# A nanobody on the arginine-rich strand of a PrcB C-terminal domain

## The starting design and how it sits

The target is a bacterial PrcB C-terminal domain-containing protein, and the binder is a nanobody of 126 residues. The structures and binding effects described here all come from computation; none has been measured. Residues are numbered sequentially along each chain as shown, not by an antibody numbering scheme.

Target sequence: MKWGLWLAGGLLLLILAGCRDIRVRTYAQGFSFVPATGPQITVIRSAGEMERLGIDLRGIDYRHVFAVVLLMGPHDVEGFHQVIVSIKANDTRVRVVAFEQPSDKPGVDRPNRSYTVWVIPNLVYRPGAQVQAVTPDGAPFASTTLP

Starting nanobody sequence: EVQLVESGGGLVQPGGSLRLSCAASGRTSSLDAMAWFRQAPGQEREFVAGIDIEYRVILYADSVRGRFTNSRDNSKNTLYLQMNSLRAEDTAVYYCAAIGPARNFNFQRASDYDYWGQGTLVTVSS

Predicted starting complex, target first:
């Protein structure tokens, strides 16, 4: 995609090199047992923030990347897992299409949310960029903005 | 293209240690990630440890965290897996794998990896 073929300054001409999707990596999926009332999509820029979500994920160097975390639920029984239909990211937005499915296996009887963790380079971090999760039908169910 | 060659497998007693090496050759400057997977008889390949080269992240499967150390020598394009406190359940063929550029991937999903080594057998038995 090529936006703003003009070389002049201004908001409409901020993208001179053309538009491309930012590569996004999934690092973890699992369950959080931190109490919550609903789904959440959030931006994580430190290990402390990740820990407060109840996600034990070490090895991320937040000097170079930030994380996006989608939490879904809560459920009374462990075992609902996220199905990620797509994730697309660029310098103005991150959009996740997702839903949950119950597992065929017996789960622990324990309130939880499922999670997925993605990682995006800091070089493309733009405060105010939209971060949104939608169902496959396009209905939004969680959103935030990059701080 | 990229070729991956593993070495360092062998027979070891429970509680012992091994160090695996994976030498990458070819167009290695375009690799986004390198990882170790393992496959026990009758099992699917499972993620063990990996390094995201571009984003400088090291990730471990829960079953090996604290016992295995994954590292990379950037100057030699070599991925290492130091395996300590080995258990019978670690017995498997260990594969080195790598991801080329230009797409989203799931770091722990074997089907997302473009290049694979031949594997090296690790046997942990008394």
């Amino acid at each position: 995609m090529k936006w703003g073929l003009w070389l002049a300054g201004g908001l409409l001409l901020l993208i001179l090199a053309g538009c491309r999707d930012i590569r996004v990596r999934t690092y973890a999926q699992g369950f959080s047992f931190v109490p919550a009332t609903g789904p959440q999509i959030t931006v994580i820029r430190s290990a402390g923030e990740m820990e407060r979500l109840g996600i034990d994920l070490r090895g991320i160097d937040y000097r170079h990347v930030f994380a996006v975390v989608l939490l879904m639920g809560p459920h009374d029984v462990e075992g609902f897992h996220q199905v990620i239909v797509s994730i697309k990211a660029n310098d103005t937005r991150v959009r996740v299409v997702a839903f949950e499915q119950p597992s065929d296996k017996p789960g622990v009887d324990r309130p939880n949310r499922s999670y997925t963790v993605w990682v995006i380079p800091n070089l493309v971090y733009r405060p105010g960029a939209q971060v949104q999760a939608v169902t496959p039908d396009g209905a939004p169910f969680a959103s935030t903005t990059l701080p | 293209e990229v070729q991956l060659v593993e070495s360092g497998g062998g027979l070891v007693q429970p509680g012992g240690s091994l160090r695996l090496s994976c030498a990458a050759s070819g167009r290695t400057s375009s690799l986004d990630a390198m990882a170790w997977f393992r496959q026990a008889p009758g099992q699917e390949r499972e993620f063990v440890a990996g390094i995201d080269i571009e984003y400088r992240v090291i990730l471990y499967a829960d079953s090996v965290r604290g016992r295995f150390t994954n590292s990379r020598d950037n100057s030699k394009n070599t991925l290492y897996l130091q395996m300590n406190s080995l258990r019978a359940e670690d017995t498997a063929v260990y594969y080195c794998a790598a991801i080329g550029p230009a797409r989203n991937f799931n770091f722990q999903r074997a089907s997302d990896y473009d290049y694979w080594g031949q594997g090296t057998l690790v046997t942990v038995s008394s």

The nanobody sits on an exposed target strand, Arg25 to Gln29, and the loops around it. Two target arginines, Arg23 and Arg25, make one end of the site strongly positive. Tyr27 offers an aromatic surface in the middle, and a loop running from Asp56 to His64 borders the other side.

Three acidic binder residues face the arginines: Asp32 in CDR1, and Asp52 and Glu54 in CDR2. Binder Tyr55 lies over target Arg25, Val65, Val119 and Pro121, while binder Val57 and Leu59 cover Tyr27. CDR3 runs beside the target strand, where Phe105 and Phe107 both pair with Thr26, backbone to backbone. Each trial below changes the current baseline, which begins as this design.

## CDR2 over Arg25 and Tyr27

Trial 1 makes the mutation D52Q. In the baseline, binder Asp52 forms a salt bridge with target Arg25, hydrogen-bonds to Tyr27 and rests against both. The mutation is predicted to be severely damaging, and the baseline stands. The model gives no placement of Gln52 firm enough to read contacts from. The likely reason is charge: glutamine is polar but neutral, so it cannot replace the salt bridge to Arg25.

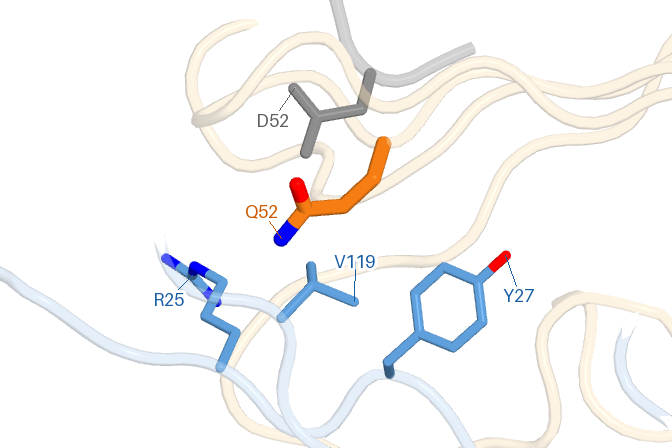
Close-up of D52Q near target Arg25, Tyr27 and Val119, with the old side chain gray, the new one orange and the target residues blue. Dashes in these pictures mark polar contacts in a single prediction; a bond that most other predictions lack is treated as absent in the text.

Trial 2 makes the mutation L59W, also in CDR2. Leu59 makes nonpolar contact with target Tyr27 and Leu57. Predicted affinity is lower, a plain loss, so the baseline is kept. The position of Trp59 is too uncertain to describe its contacts. Tryptophan is much bulkier than leucine, and it may simply be too large for the space beside Tyr27 and Leu57.

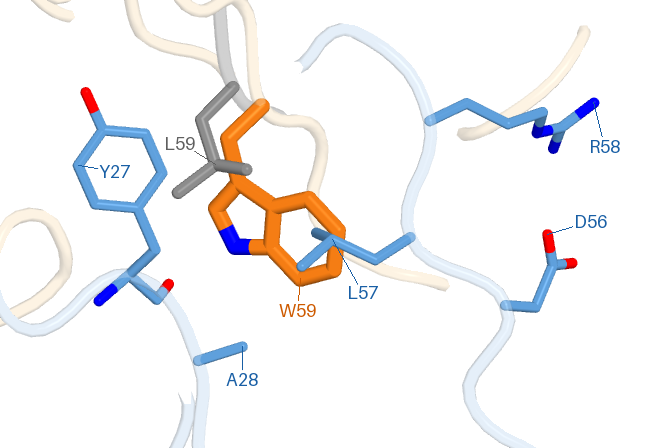
Close-up of L59W with target Tyr27, Ala28, Asp56, Leu57 and Arg58.

Trial 3 makes the mutation V57Q. Val57 sits between the two previous positions and lies against target Tyr27 and Ile60. The mutation comes out ahead in the prediction, and the design carrying Gln57 becomes the baseline. Gln57 still covers Tyr27, now also meets Asp61 and Val65, and its side chain hydrogen-bonds to the backbone of Asp61. Elsewhere, binder Asp32 loses its salt bridge with Arg25 but keeps the one with Arg23. The gain probably reflects the amide group, which can hydrogen-bond to the loop where valine cannot.

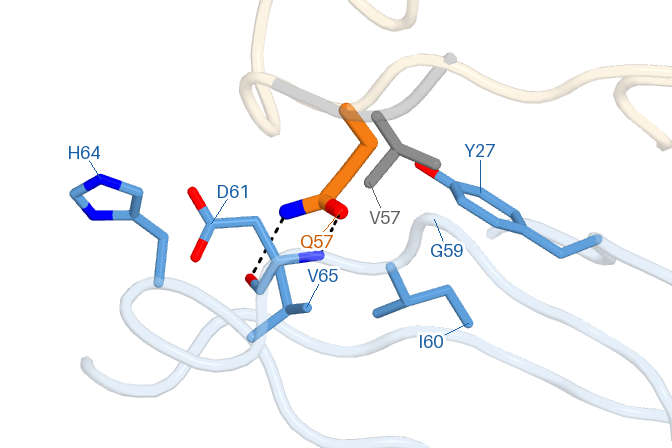
Close-up of V57Q with target Tyr27, Gly59, Ile60, Asp61, His64 and Val65.

## The start of CDR3 and the tip of CDR2

Trial 4 makes the mutation R103T. Arg103 is near the start of CDR3 and only grazes target Arg23. The change is predicted to be tolerated, with binding about the same, and the baseline does not move. Thr103 brushes Arg23 and Val24, and binder Tyr55 picks up a hydrogen bond to Arg25. A side chain with so little contact probably has little to lose.

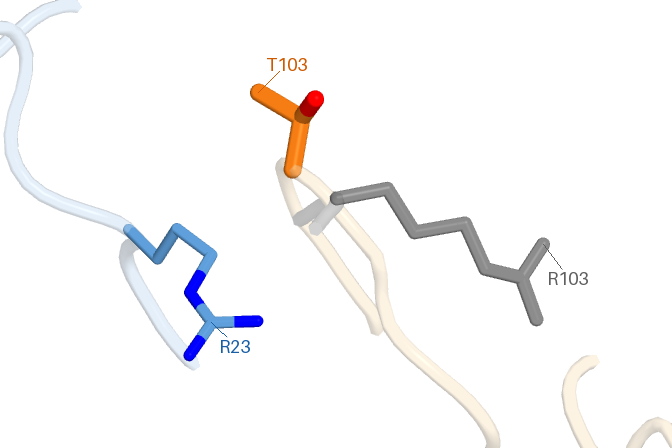
Close-up of R103T beside target Arg23.

Trial 5 makes the mutation Y55S, at the tip of CDR2. The Tyr55 side chain hydrogen-bonds to the backbone of target Arg23, and its ring covers Arg25, Val65, Val119 and Pro121. A large predicted loss follows, and the mutation is not carried forward. No reliable contacts can be read for Ser55. Serine keeps a hydroxyl but has no ring, so the loss of that broad aromatic surface is the likely cause.

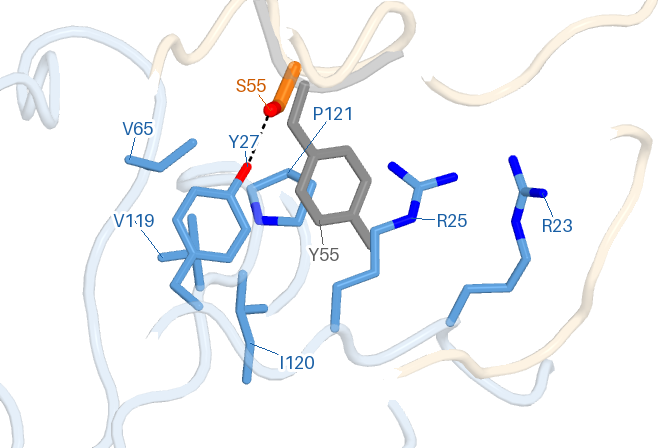
Close-up of Y55S with target Arg23, Arg25, Tyr27, Val65, Val119, Ile120 and Pro121.

Trial 6 makes the mutation R56K, next door. In the baseline, Arg56 lies against target His64. Swapping it for lysine leaves predicted affinity essentially unchanged, and Arg56 stays in the baseline. Lys56 holds no lasting contact with the target. Since losing the His64 contact costs nothing noticeable, that contact probably contributes little.

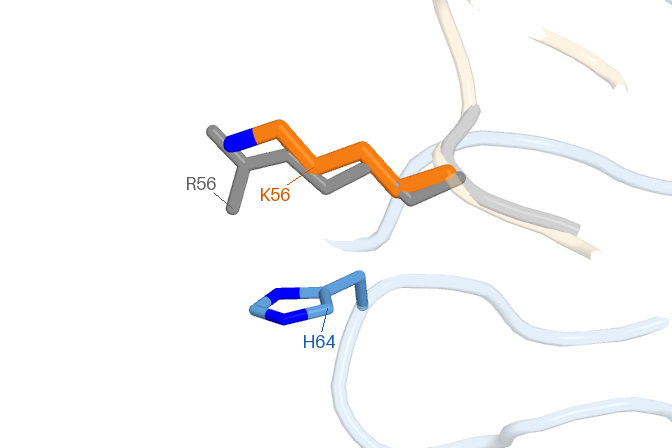
Close-up of R56K beside target His64.

Trial 7 makes the mutation Q57E. Gln57, now part of the baseline, covers target Tyr27, Asp61 and Val65 and hydrogen-bonds to the backbone of Asp61. The new version falls far behind in the prediction, so Gln57 remains. Glu57 has no dependable modelled position. Glutamate is close to glutamine in size but carries a negative charge, which probably suits this spot poorly, with Asp61 so near.

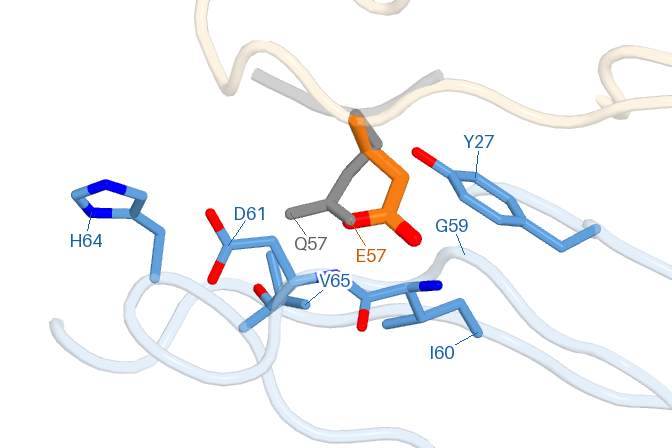
Close-up of Q57E, laid onto the earlier design's pose, with target Tyr27, Gly59, Ile60, Asp61, His64 and Val65.

## CDR3 along the strand, with returns to CDR2

Trial 8 makes the mutation F105E. Phe105 rests on target Arg25 while its backbone pairs with that of Thr26. The change is predicted to diminish binding, and the baseline holds. Glu105 keeps the backbone pairing but no longer covers Arg25. Binder Asp32 regains a salt bridge with Arg25, while binder Asn104 loses its contacts with Val24. Losing the aromatic surface over Arg25 is a plausible reason, and an added negative charge near that arginine does not make up for it.

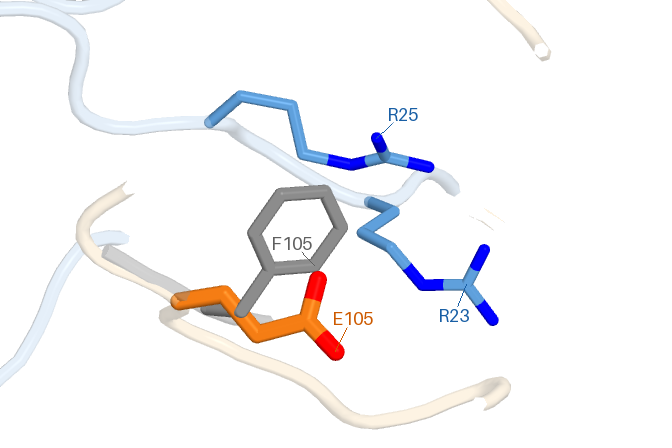
Close-up of F105E with target Arg23 and Arg25.

Trial 9 makes the mutation Q57R, back in CDR2. Gln57 has the same contacts as before: Tyr27, Asp61 and Val65, plus the hydrogen bond to the backbone of Asp61. Predicted affinity is much lower, and the mutation is dropped. Arg57 has no trustworthy placement. Because a positive charge fares as badly as a negative one, repulsion from Asp61 cannot be the whole story; the spot seems to suit a neutral side chain better than a charged one.

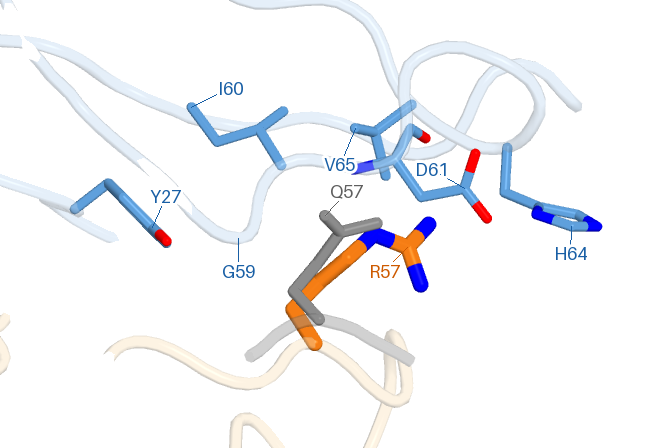
Close-up of Q57R with target Tyr27, Gly59, Ile60, Asp61, His64 and Val65.

Trial 10 makes the mutation N104S, in CDR3. The Asn104 side chain hydrogen-bonds to the backbone of target Val24 and also lies against that residue. The outcome is neutral, with predicted binding about level with the baseline, which is retained. Ser104 has only a glancing contact with Val24. The asparagine contacts therefore look dispensable, perhaps because neighboring CDR3 residues still hold the strand.

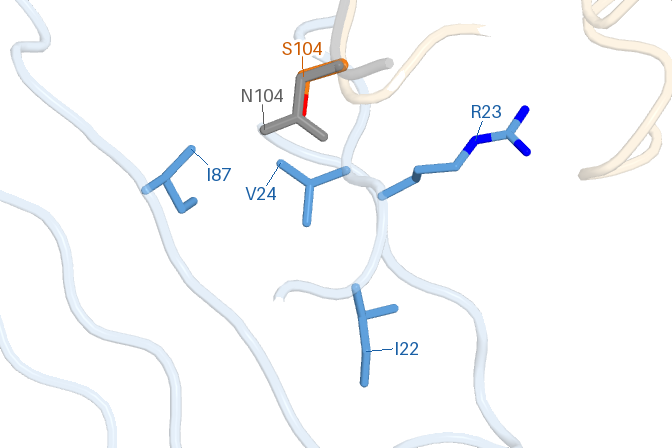
Close-up of N104S with target Ile22, Arg23, Val24 and Ile87.

Trial 11 makes the mutation D52A, a second change at the position of trial 1. Asp52 still bridges to target Arg25, hydrogen-bonds to Tyr27 and lies against it. Binding is predicted to be greatly diminished, and Asp52 stays. The model does not settle on contacts for Ala52. Alanine, like glutamine, has no charge to offer Arg25, so both results fit a need for the negative charge here.

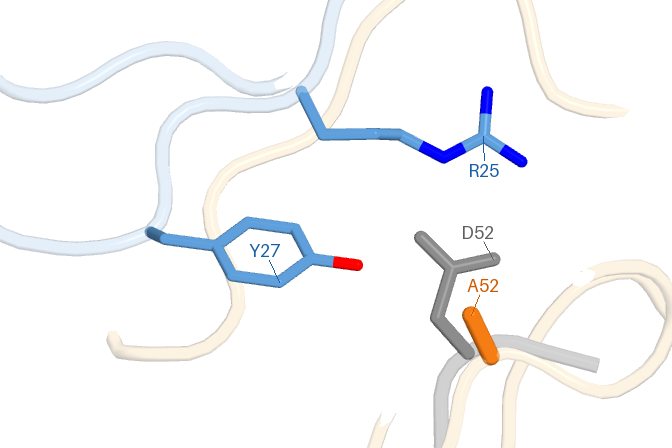
Close-up of D52A, laid onto the earlier design's pose, with target Arg25 and Tyr27.

Trial 12 makes the mutation F105Y. Phe105 covers target Arg25 and pairs with Thr26 through its backbone. This variant comes out behind in the prediction, so Phe105 is kept. Tyr105 preserves both contacts and even adds a hydrogen bond to Arg25. The listed contacts do not explain the loss; possibly the added hydroxyl is costly to bury or crowds its surroundings.

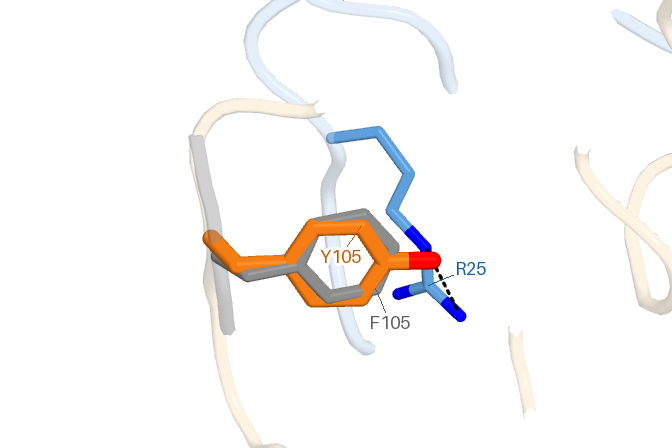
Close-up of F105Y beside target Arg25.

Trial 13 makes the mutation R103I, at the position of trial 4. Arg103 still makes only marginal contact with target Arg23. The mutation is predicted to be tolerated, neither better nor worse to any clear degree, and the baseline stays. Ile103 gains a backbone-to-backbone hydrogen bond with Val24, yet this brings no visible benefit. With threonine and isoleucine both neutral, the side chain at 103 seems to matter little.

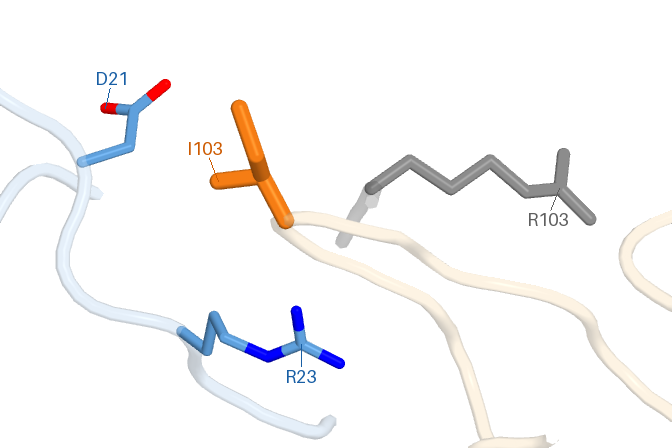
Close-up of R103I with target Asp21 and Arg23.

## CDR1 at Arg23 and CDR3 at Tyr27

Trial 14 makes the mutation D32T, in CDR1. In the baseline, Asp32 forms a salt bridge with target Arg23. The mutation is predicted to be advantageous, and the design with Thr32 and Gln57 becomes the baseline. Thr32 itself has no stable contact with the target. Instead, binder Ala102 now lies against Arg23, and the backbone of binder Arg103 hydrogen-bonds to Arg25. The lost salt bridge may matter little because Glu54 can still answer the arginines, while the new CDR3 contacts may supply the gain.

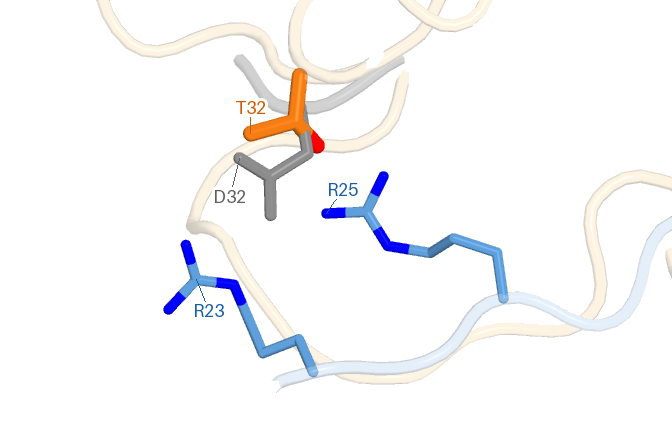
Close-up of D32T with target Arg23 and Arg25.

Trial 15 makes the mutation F107I, in CDR3. Phe107 pairs with target Thr26 through its backbone and covers Tyr27 with its ring. The mutation is predicted to boost binding, and Ile107 joins the baseline. Ile107 keeps both contacts, while binder Tyr55 no longer reaches Val119. The contacts alone do not account for the gain. One possibility is that the smaller isoleucine fits more neatly against Tyr27.

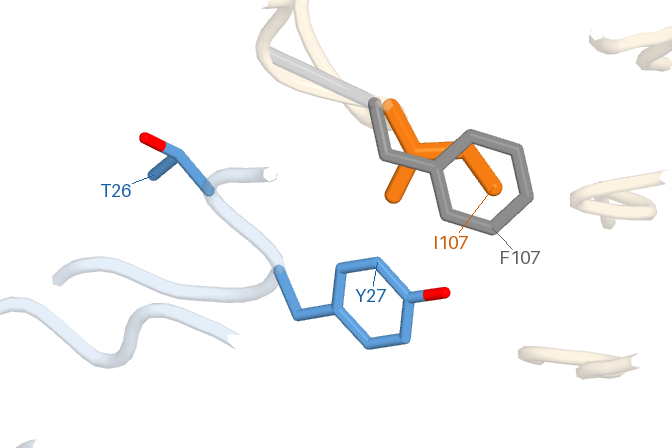
Close-up of F107I with target Thr26 and Tyr27.

## CDR2 once more: Gln57 and Tyr55

Trial 16 makes the mutation Q57A. Gln57 now covers target Tyr27 and Asp61 and hydrogen-bonds to the backbone of Asp61. The result is a large predicted loss, and Gln57 is retained. Ala57 still touches Tyr27, but everything at Asp61 is gone. Being neutral is evidently not enough; the likely lack is the length and polarity that let glutamine reach the loop.

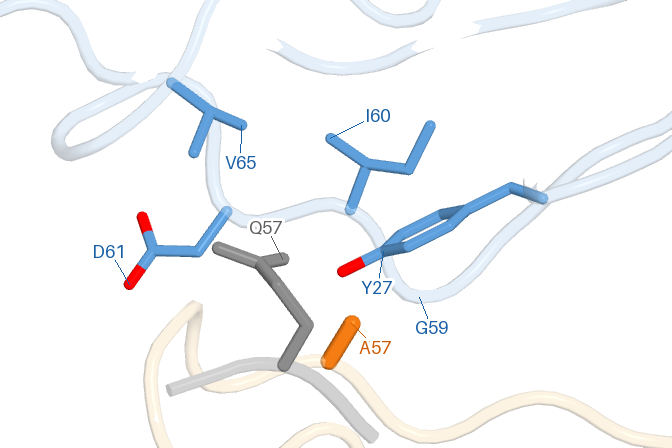
Close-up of Q57A with target Tyr27, Gly59, Ile60, Asp61 and Val65.

Trial 17 makes the mutation Y55I. The Tyr55 side chain hydrogen-bonds to the backbone of target Arg23 and covers Arg25, Val65 and Pro121. The mutation is predicted to be highly damaging, and the baseline is unchanged. Ile55 touches only Arg25. Binder Leu59 gains contact with Leu57 and binder Arg65 a salt bridge with Asp56, but the backbone hydrogen bond from Arg103 to Arg25 disappears. Isoleucine is nonpolar yet has neither ring nor hydroxyl, which probably explains the lost contacts.

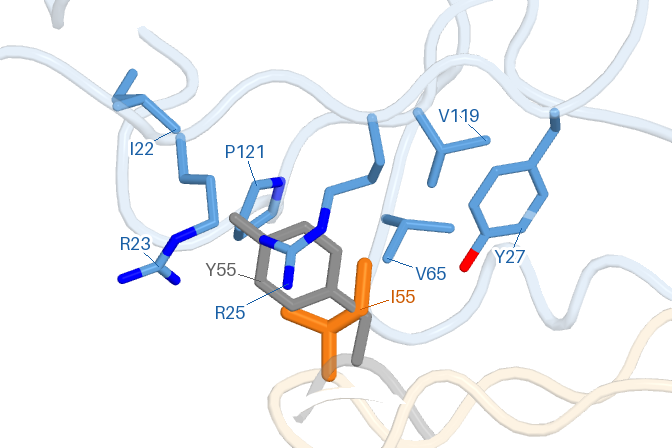
Close-up of Y55I with target Ile22, Arg23, Arg25, Tyr27, Val65, Val119 and Pro121.

Trial 18 makes the mutation Y55T. Tyr55 has the same contacts as in the previous trial. Predicted affinity is far lower, and Tyr55 stays. Thr55 cannot be placed with confidence. Like serine, threonine offers a hydroxyl without an aromatic ring, and that again seems insufficient.

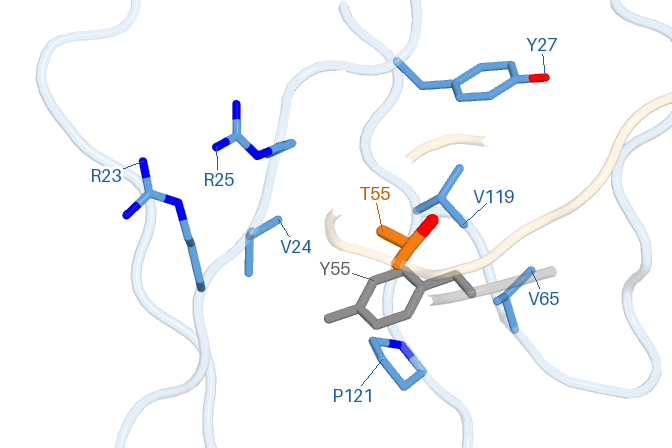
Close-up of Y55T with target Arg23, Val24, Arg25, Tyr27, Val65, Val119 and Pro121.

## The final complex

The best design overall is the baseline from trial 15, which combines D32T/V57Q/F107I. It is predicted to bind far better than the starting design, and its modelled interface is confident.

Final nanobody sequence: EVQLVESGGGLVQPGGSLRLSCAASGRTSSLTAMAWFRQAPGQEREFVAGIDIEYRQILYADSVRGRFTNSRDNSKNTLYLQMNSLRAEDTAVYYCAAIGPARNFNIQRASDYDYWGQGTLVTVSS

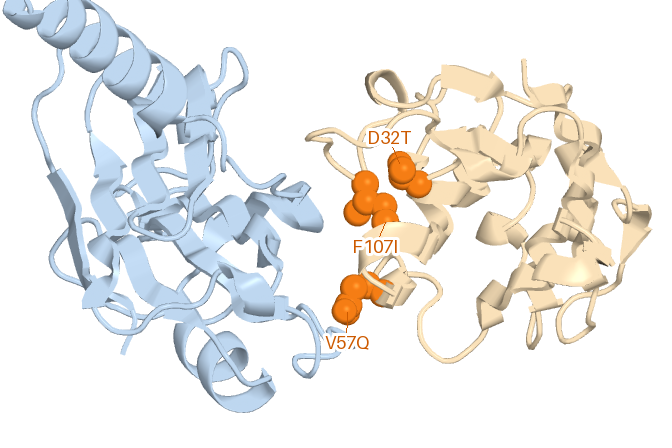
The whole final complex, with the target pale blue, the binder pale orange and the side chains that differ from the start shown as orange spheres.

## What this target wants from a binder

The predictions favor a CDR2 that does most of the side-chain work. Position 52 wants a negative charge facing target Arg25: neutral glutamine and alanine both bring large predicted losses. Position 55 wants tyrosine, whose ring and hydroxyl work together; serine, threonine and isoleucine each lack at least the ring, and all fare far worse. Position 57 wants a neutral, polar side chain long enough to reach the backbone of target Asp61. Glutamine beats valine there, while glutamate, arginine and alanine all fall far behind glutamine. At position 59, leucine is favored over the much larger tryptophan, though only that one replacement is tried.

In CDR3, the predictions favor phenylalanine at 105 over both glutamate and tyrosine, even though tyrosine adds a hydrogen bond. At 107, isoleucine is favored over phenylalanine while keeping the same kinds of contact with Thr26 and Tyr27. Positions 103 and 104 tolerate the changes tried, as does position 56 in CDR2, so they look like places to adjust other properties of the nanobody at little predicted cost.

The arginines do not reward every acidic neighbor equally. Asp52 appears essential, yet Asp32 is better replaced by threonine, and a glutamate at 105 is harmful. Glu54 bridges to both arginines in the final model, but it is never varied, so its importance remains an inference.

What to avoid, then, is removing the charge at 52, shrinking the side chain at 55, placing a charge at 57, or judging a mutation by its count of hydrogen bonds and salt bridges alone. One doubt remains: D32T and F107I are tried only after Gln57 is in place, so their gains may depend on that background.